# Tuning a nanobody against glutaredoxin

The target is glutaredoxin.

Target sequence: MADDFLQETPDSTQNRIKNLVEEKPVLLFMKGNKLFPQCGFSNTAVQILESFKIDFETVDVLSDDKIREGVKLYSQWPTIPQLYVAGEFIGGSDIMIEMYQSGELGEMIEKAKADMV

Starting nanobody, numbered sequentially along the chain: QVQLVETGGGLVQPGGSLRLSCTASGFTSSILYMRWVRQAPGKGLEWLSGILVVNDLTTYADSVKGRFTISRDNAKNTLYLQMNSLQPDDTAVYFCAALARLGPPNDDYENSMTYWGQGTQVTVSS

Co-folded model of the target and the binder:
């Protein structure tokens, strides 16, 4: 009975994720939070984003199993972390590393912040 | 066994155009992200453009935006770079790179690796 009141439908979880990614210019789904990342890949993603000296939002998937599984469906991407910029799925930690090293990620973030102001 | 092969390089006059191709073969798991990178004489690697396979999101370096177009033919597993308005500064070896799965991922592990082609020479000179 308690599980019935807390359980979301897949459609409502997808809508929550859609609202989150569309509201925030830079959003990271991760394990843990900025201060206490709970896996090495999430820590790497946070460190990359912190290097830009910008505000970004995080969602701790360890605190919400519906989001943890739902974000994989939303992006069609099976791993955590997941980065979204201006509502677009960008990638997980491996893609973030490559885009960071190339300078591409910084440009993308700067444009997303400017366009949403 | 895994291969990326670039073709389409050559000599072109300033203002000219070239289309590069990169054919991927031997991949047994998903290709995730493909990109073009160049290396001019005496310089380091310069990223030019990328395409994310899952959603076809394309990105461009400012230096080539508006002149170069990245595209992919899913059926042929081939990446293209259409290069217009070429200038002497575009002279370089052009490389294709692909990030691909090595096997099944899980939510704690991406299980991927970057592969590089051998490159194709583009020379822009009168």

All structures and changes in binding described here are computed predictions, not measurements.

## Trial 1: Y109P

The first substitution puts proline in place of Y109, a residue in the nanobody's CDR3 that only grazes target F41 and T79. The variant ranks far worse than the starting design, which remains the reference, the best design so far.

The nanobody can no longer be placed on the target with confidence. So little contact hardly explains so large a loss, but proline restricts the backbone and may distort the surrounding loop.

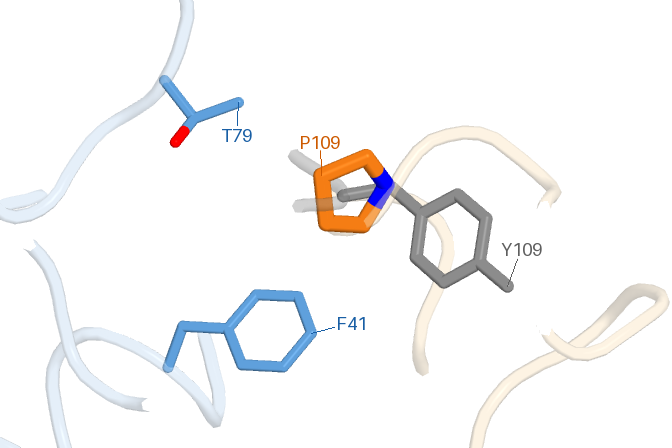
Y109P beside target F41 and T79, with the old side chain in gray, the new one in orange and target residues in blue. These views use one predicted model apiece and draw its polar contacts as dashes; a bond that most other predictions lack is treated as absent in the text.

## Trial 2: S112F

S112 in CDR3 forms a hydrogen bond with target D94. Replacing it with phenylalanine is predicted to diminish binding sharply, so serine stays.

No reliable binding arrangement emerges. Phenylalanine lacks the hydroxyl needed for that bond, and its ring is probably too large for the site.

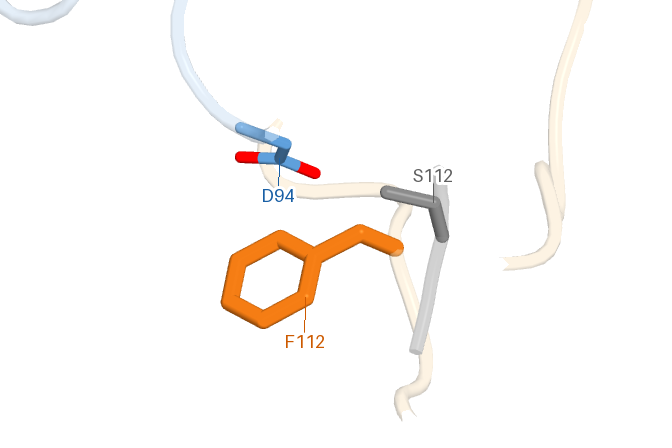
S112F near target D94, with the variant overlaid on the reference pose.

## Trial 3: D108T

Threonine replaces CDR3 residue D108, which forms a salt bridge with target K31. The design ranks about the same, and the reference is unchanged.

T108 hydrogen-bonds to target K31 and rests against target C39 and F41. These contacts may offset the lost salt bridge, suggesting that a charge is not essential here.

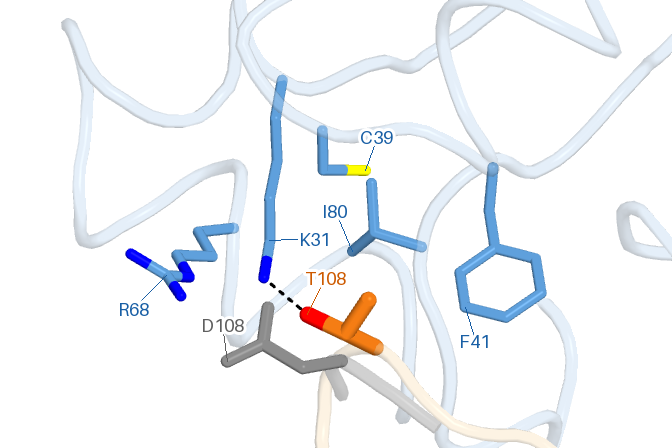
D108T among target K31, C39, F41, R68 and I80.

## Trial 4: E110Y

E110 in CDR3 lies against target T79, G92, S93 and D94. It hydrogen-bonds to T79 and S93 and to the backbone of S93 and D94, although it shares D94's negative charge. With tyrosine in its place, the modelled interface deteriorates, and the substitution is dropped.

Y110 makes only glancing contact with target T79 and D94. Losing the hydrogen bonds apparently costs more than relieving the repulsion gains.

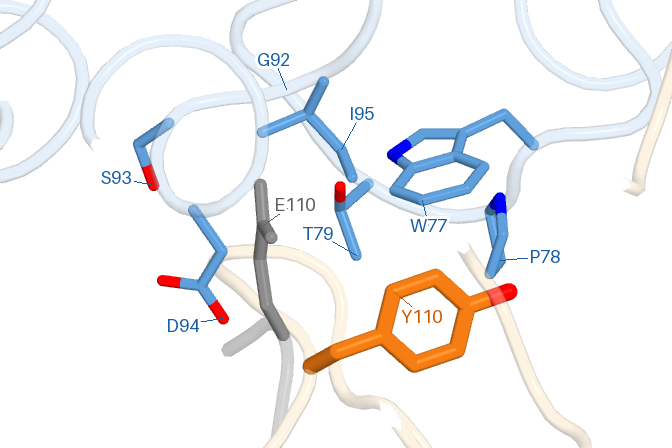
E110Y with target W77 to T79 and G92 to I95.

## Trial 5: D108E

This trial lengthens nanobody D108, the salt-bridge partner of target K31, to glutamate. The variant ranks far lower than the reference and is set aside.

The predicted complex is too uncertain to reveal contacts. Since neutral threonine is tolerated and glutamate is not, a short side chain may matter more here than a negative charge.

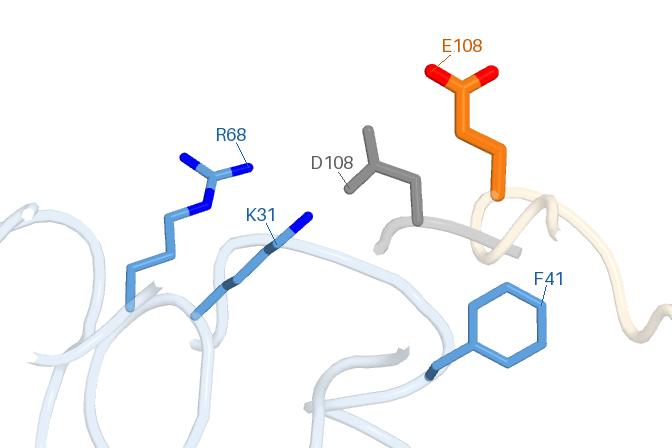
D108E superimposed on the reference pose, with target K31, F41 and R68.

## Trial 6: P104E

P104 in CDR3 has no steady contact with the target and is changed to glutamate. The design ranks better and becomes the reference, carrying P104E forward.

The glutamate finds no steady partner either, but contacts shift elsewhere. Nanobody D107 trades its backbone hydrogen bond with target I80 for backbone bonds to target P78 and K31. Nanobody Y33 gains contact with target E98, while nanobody E110 loses contact with target G92. Removing the proline may let the loop settle differently, though no direct contact explains the gain.

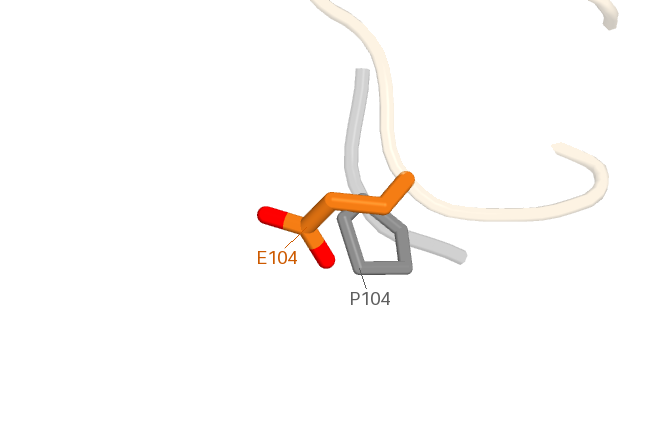
P104E, with no target residue near enough to be drawn.

## Trial 7: L52Y

In the reference, CDR2 residue L52 nestles against target I90 and I95. Substituting tyrosine makes the modelled interface deteriorate severely, and leucine is retained.

The variant has no dependable placement on the target. This hydrophobic patch probably suits a compact, nonpolar side chain better than a long ring with a polar tip.

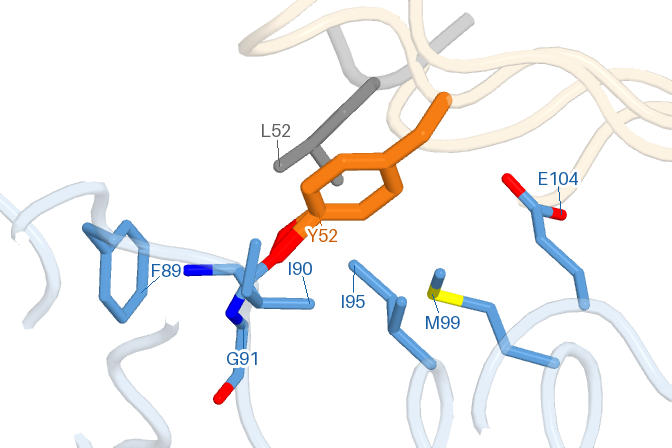
L52Y with target F89, I90, G91, I95, M99 and E104.

## Trial 8: L57F and L99Q

L57 in CDR2, which brushes target F89, I90 and M108, becomes phenylalanine. L99 in CDR3, which sits against target D94 and I95, becomes glutamine. Together they rank lower, and neither is kept.

F57 lies against target E88, I90 and M108, while Q99 hydrogen-bonds to the backbone of target D94 and touches I95 and E98. Nanobody Y33 loses its contact with target E98. Burying a polar amide beside target I95 may be costly, but the effects of the two substitutions cannot be separated.

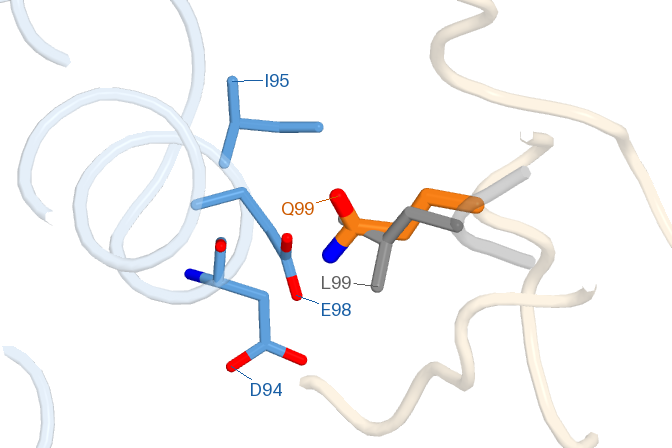
L99Q beside target D94, I95 and E98.

## Trial 9: P105L and Y109R

In CDR3, leucine replaces P105, which rests on target P78, and arginine replaces Y109, which skims target F41 and T79. The pair is predicted to diminish binding greatly, so the reference stands.

No trustworthy complex is obtained. The loop may need the rigidity of P105, or may not accommodate a positive charge at 109; either change could be responsible.

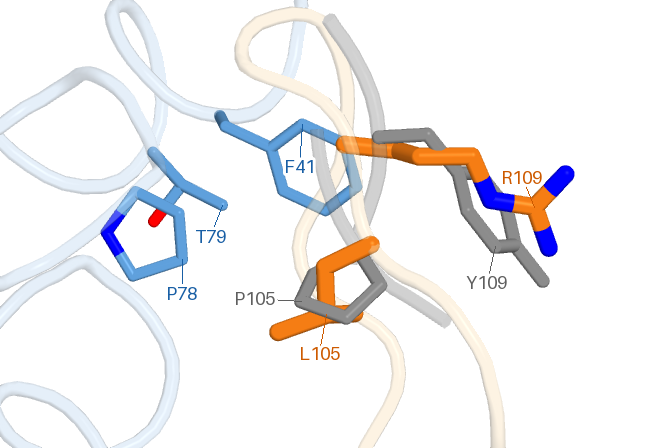
P105L and Y109R with target F41, P78 and T79.

## Trial 10: L32E and V54R

L32 in CDR1 touches target W77, and V54 in CDR2 touches target W77 and F89. Changing them to glutamate and arginine, respectively, gives a design that ranks far worse and is discarded.

Both new residues still reach target W77, but position 54 loses target F89. Nanobody E110 gains contact with target G92 and S93. A plausible cause of the decline is that charged groups give up water beside this aromatic surface without forming a salt bridge to the target, although neither substitution is tested alone.

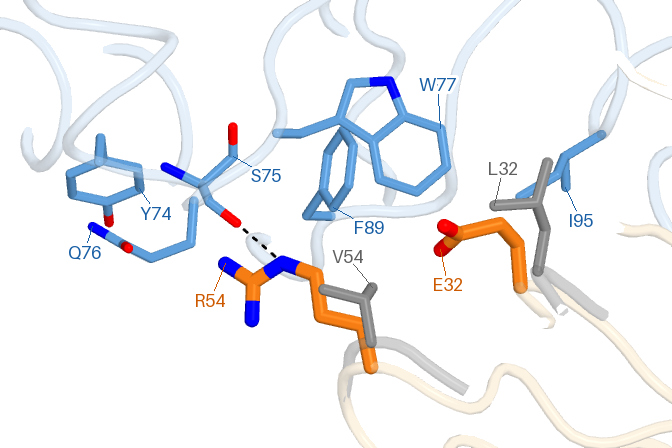
V54R and L32E near target residues including Q76, W77 and F89.

## Trial 11: Y33M and D107N

Methionine replaces Y33 in CDR1, which touches target E98 and M99 and hydrogen-bonds to target E104. Asparagine replaces D107 in CDR3, which forms salt bridges with target K31, R68 and K72. The modelled interface deteriorates drastically, and both substitutions are dropped.

The nanobody's position becomes uncertain. Neutralizing an acid within a basic cluster is a likely cost, but the change at 33 may also contribute.

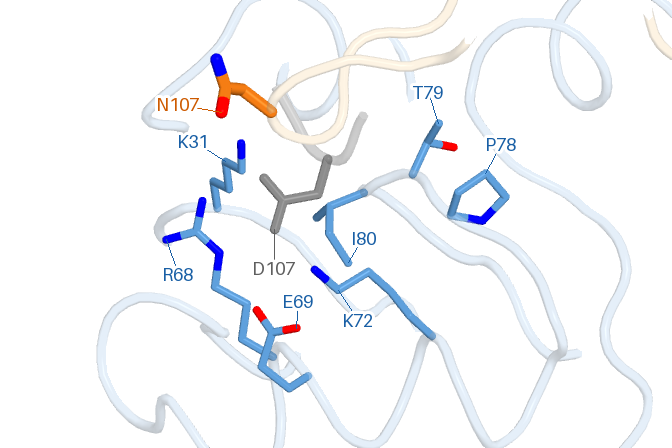
D107N laid over the reference pose, with target residues including K31, R68 and K72.

## Trial 12: D107Q

Here nanobody D107 alone changes, to glutamine. Besides its salt bridges, the aspartate touches target T79 and I80 and lies near the like-charged target E69. The variant ranks far lower, leaving the reference in place.

Again the prediction settles on no convincing complex. An amide can form hydrogen bonds but not salt bridges, which suggests that target K31, R68 and K72 need a negative partner.

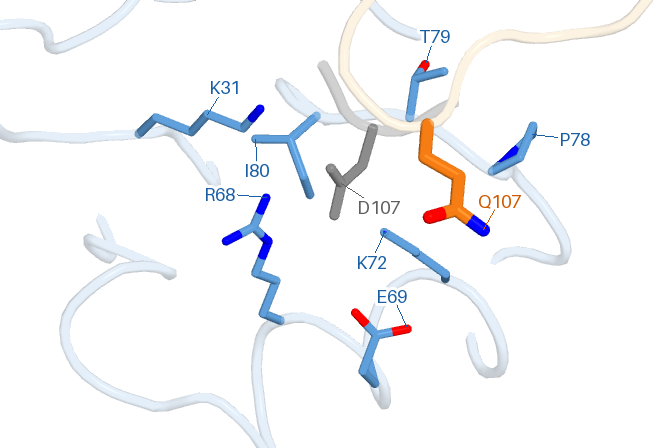
D107Q among target K31, R68, E69, K72 and P78 to I80.

## Trial 13: N106T and D107E

Nanobody N106, in light contact with target P78 and T79, becomes threonine, while D107, facing the basic cluster, becomes glutamate. The combination is predicted to boost binding, and both substitutions join P104E in the reference.

T106 stays in only light contact. Nanobody E107 keeps the salt bridges to target K31, R68 and K72, and its backbone pairs with target I80 instead of P78. Elsewhere, nanobody L52 gains contact with target M99, nanobody D108 leans on target K31 but loses a salt bridge to target R68, and nanobody E110 leaves target F41.

The result fits a need for negative charge at 107, though the gain could come from either substitution.

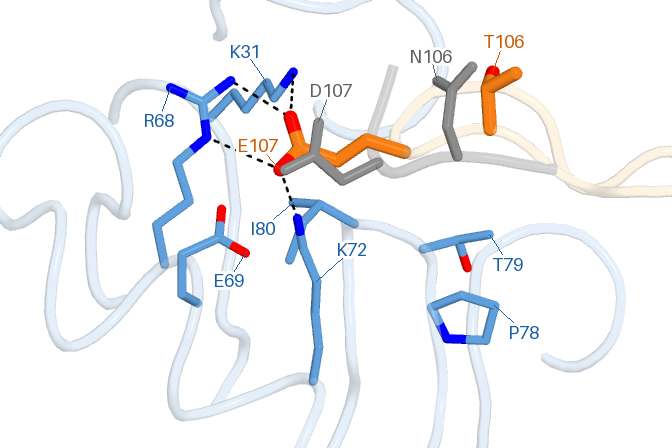
D107E and N106T with target K31, R68, E69, K72 and P78 to I80.

## Trial 14: E110S

Nanobody E110 now hydrogen-bonds to target T79 and the backbone of target S93, still close to the negative target D94. Shortened to serine, it yields a design that ranks worse, so glutamate stays.

S110 forms a hydrogen bond with target D94 but gives up the other contacts. As with tyrosine, removing the repulsion does not seem to repay the loss of glutamate's bonds.

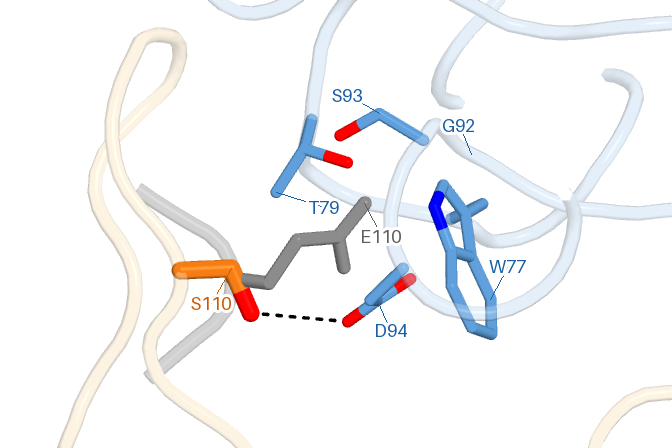
E110S with target W77, T79, G92, S93 and D94.

## Trial 15: S112Q

Glutamine takes the place of nanobody S112, the hydrogen-bond partner of target D94. Predicted binding diminishes steeply, and the substitution is not kept.

The variant cannot be positioned reliably. Glutamine can donate hydrogen bonds yet fares as poorly as phenylalanine, so size is the likelier constraint.

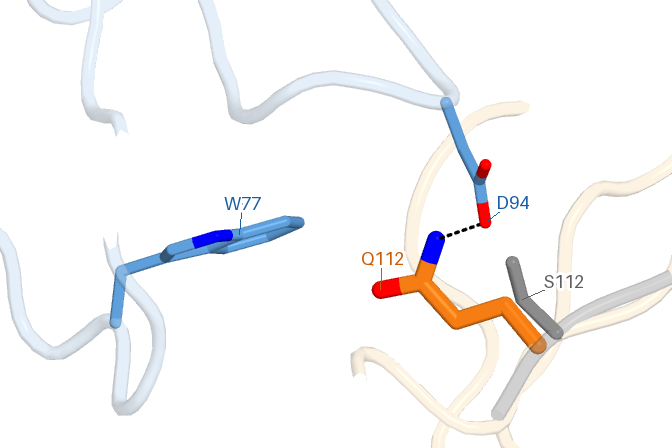
S112Q beside target W77 and D94.

## Trial 16: Y33R

Nanobody Y33, which now touches target M99 and hydrogen-bonds to target E104, becomes arginine. This design ranks far higher and is the new reference.

R33 lies along target I95 and M99 and forms salt bridges with target E98 and E104. Nanobody L52 moves its contact from target I95 and M99 to F89, and nanobody T59 loses target M108. Arginine appears to suit both features of this site, offering a hydrocarbon stem to the nonpolar residues and a positive tip to the acids.

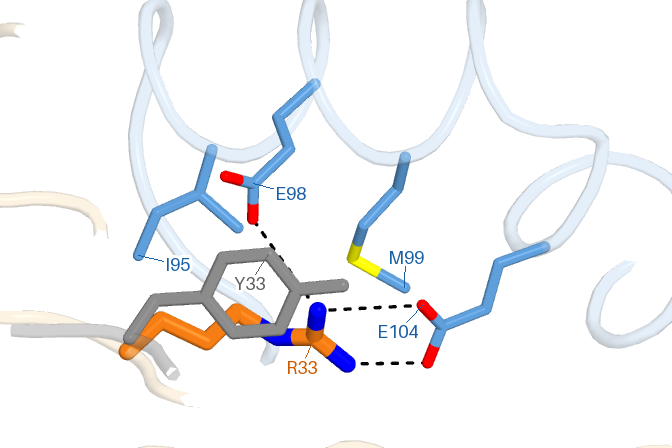
Y33R with target I95, E98, M99 and E104.

## Trial 17: G50D

G50 in CDR2 makes no lasting contact with the target. With aspartate there, the modelled interface deteriorates greatly, and glycine is retained.

D50 sits close to the like-charged target E104. Nanobody D62 loses a salt bridge to target K111 and nanobody L99 loses target D94 and I95, although nanobody E110 gains a hydrogen bond to target S93. Repulsion and added bulk probably unsettle the wider interface.

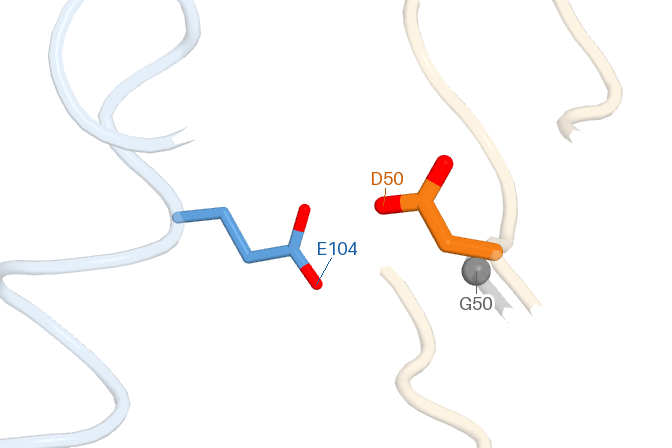
G50D near target E104.

## The design with Y33R, P104E, N106T and D107E

The best design overall comes from trial 16. It ranks far better than the starting nanobody, and its interface is predicted with confidence.

Final sequence: QVQLVETGGGLVQPGGSLRLSCTASGFTSSILRMRWVRQAPGKGLEWLSGILVVNDLTTYADSVKGRFTISRDNAKNTLYLQMNSLQPDDTAVYFCAALARLGEPTEDYENSMTYWGQGTQVTVSS

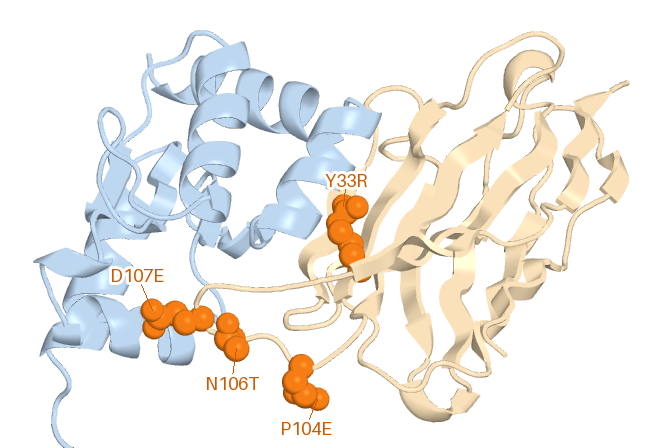
The whole final complex, with the target in pale blue, the nanobody in pale orange and the side chains of Y33R, P104E, N106T and D107E as orange spheres.

## What this target wants from a binder

The predictions favor complementary charge at two sites. Target E98 and E104 suit arginine at nanobody position 33, with nanobody R35 also pairing with E98. Target K31, R68 and K72 suit an acid at nanobody position 107, where glutamate does well in company with T106.

The target's nonpolar surface, formed by W77, F89, I90 and I95, is met by nanobody L32, L52, V54 and L99. Modest aliphatic side chains are favored here: designs adding charge, polarity or bulk rank lower, although only L52Y is tested alone.

Within CDR3, the predictions favor a short side chain at 108, glutamate at 110 to bond with the backbone of target S93 and D94, and a small serine at 112 for target D94. Loop shape probably matters too, since P104E helps without steady target contact and Y109P hurts at a lightly touching position.

The changes to avoid are neutral amides at nanobody position 107, larger side chains at 52 or 112, glutamate at 108, proline at 109, and an acid at 50 beside target E104.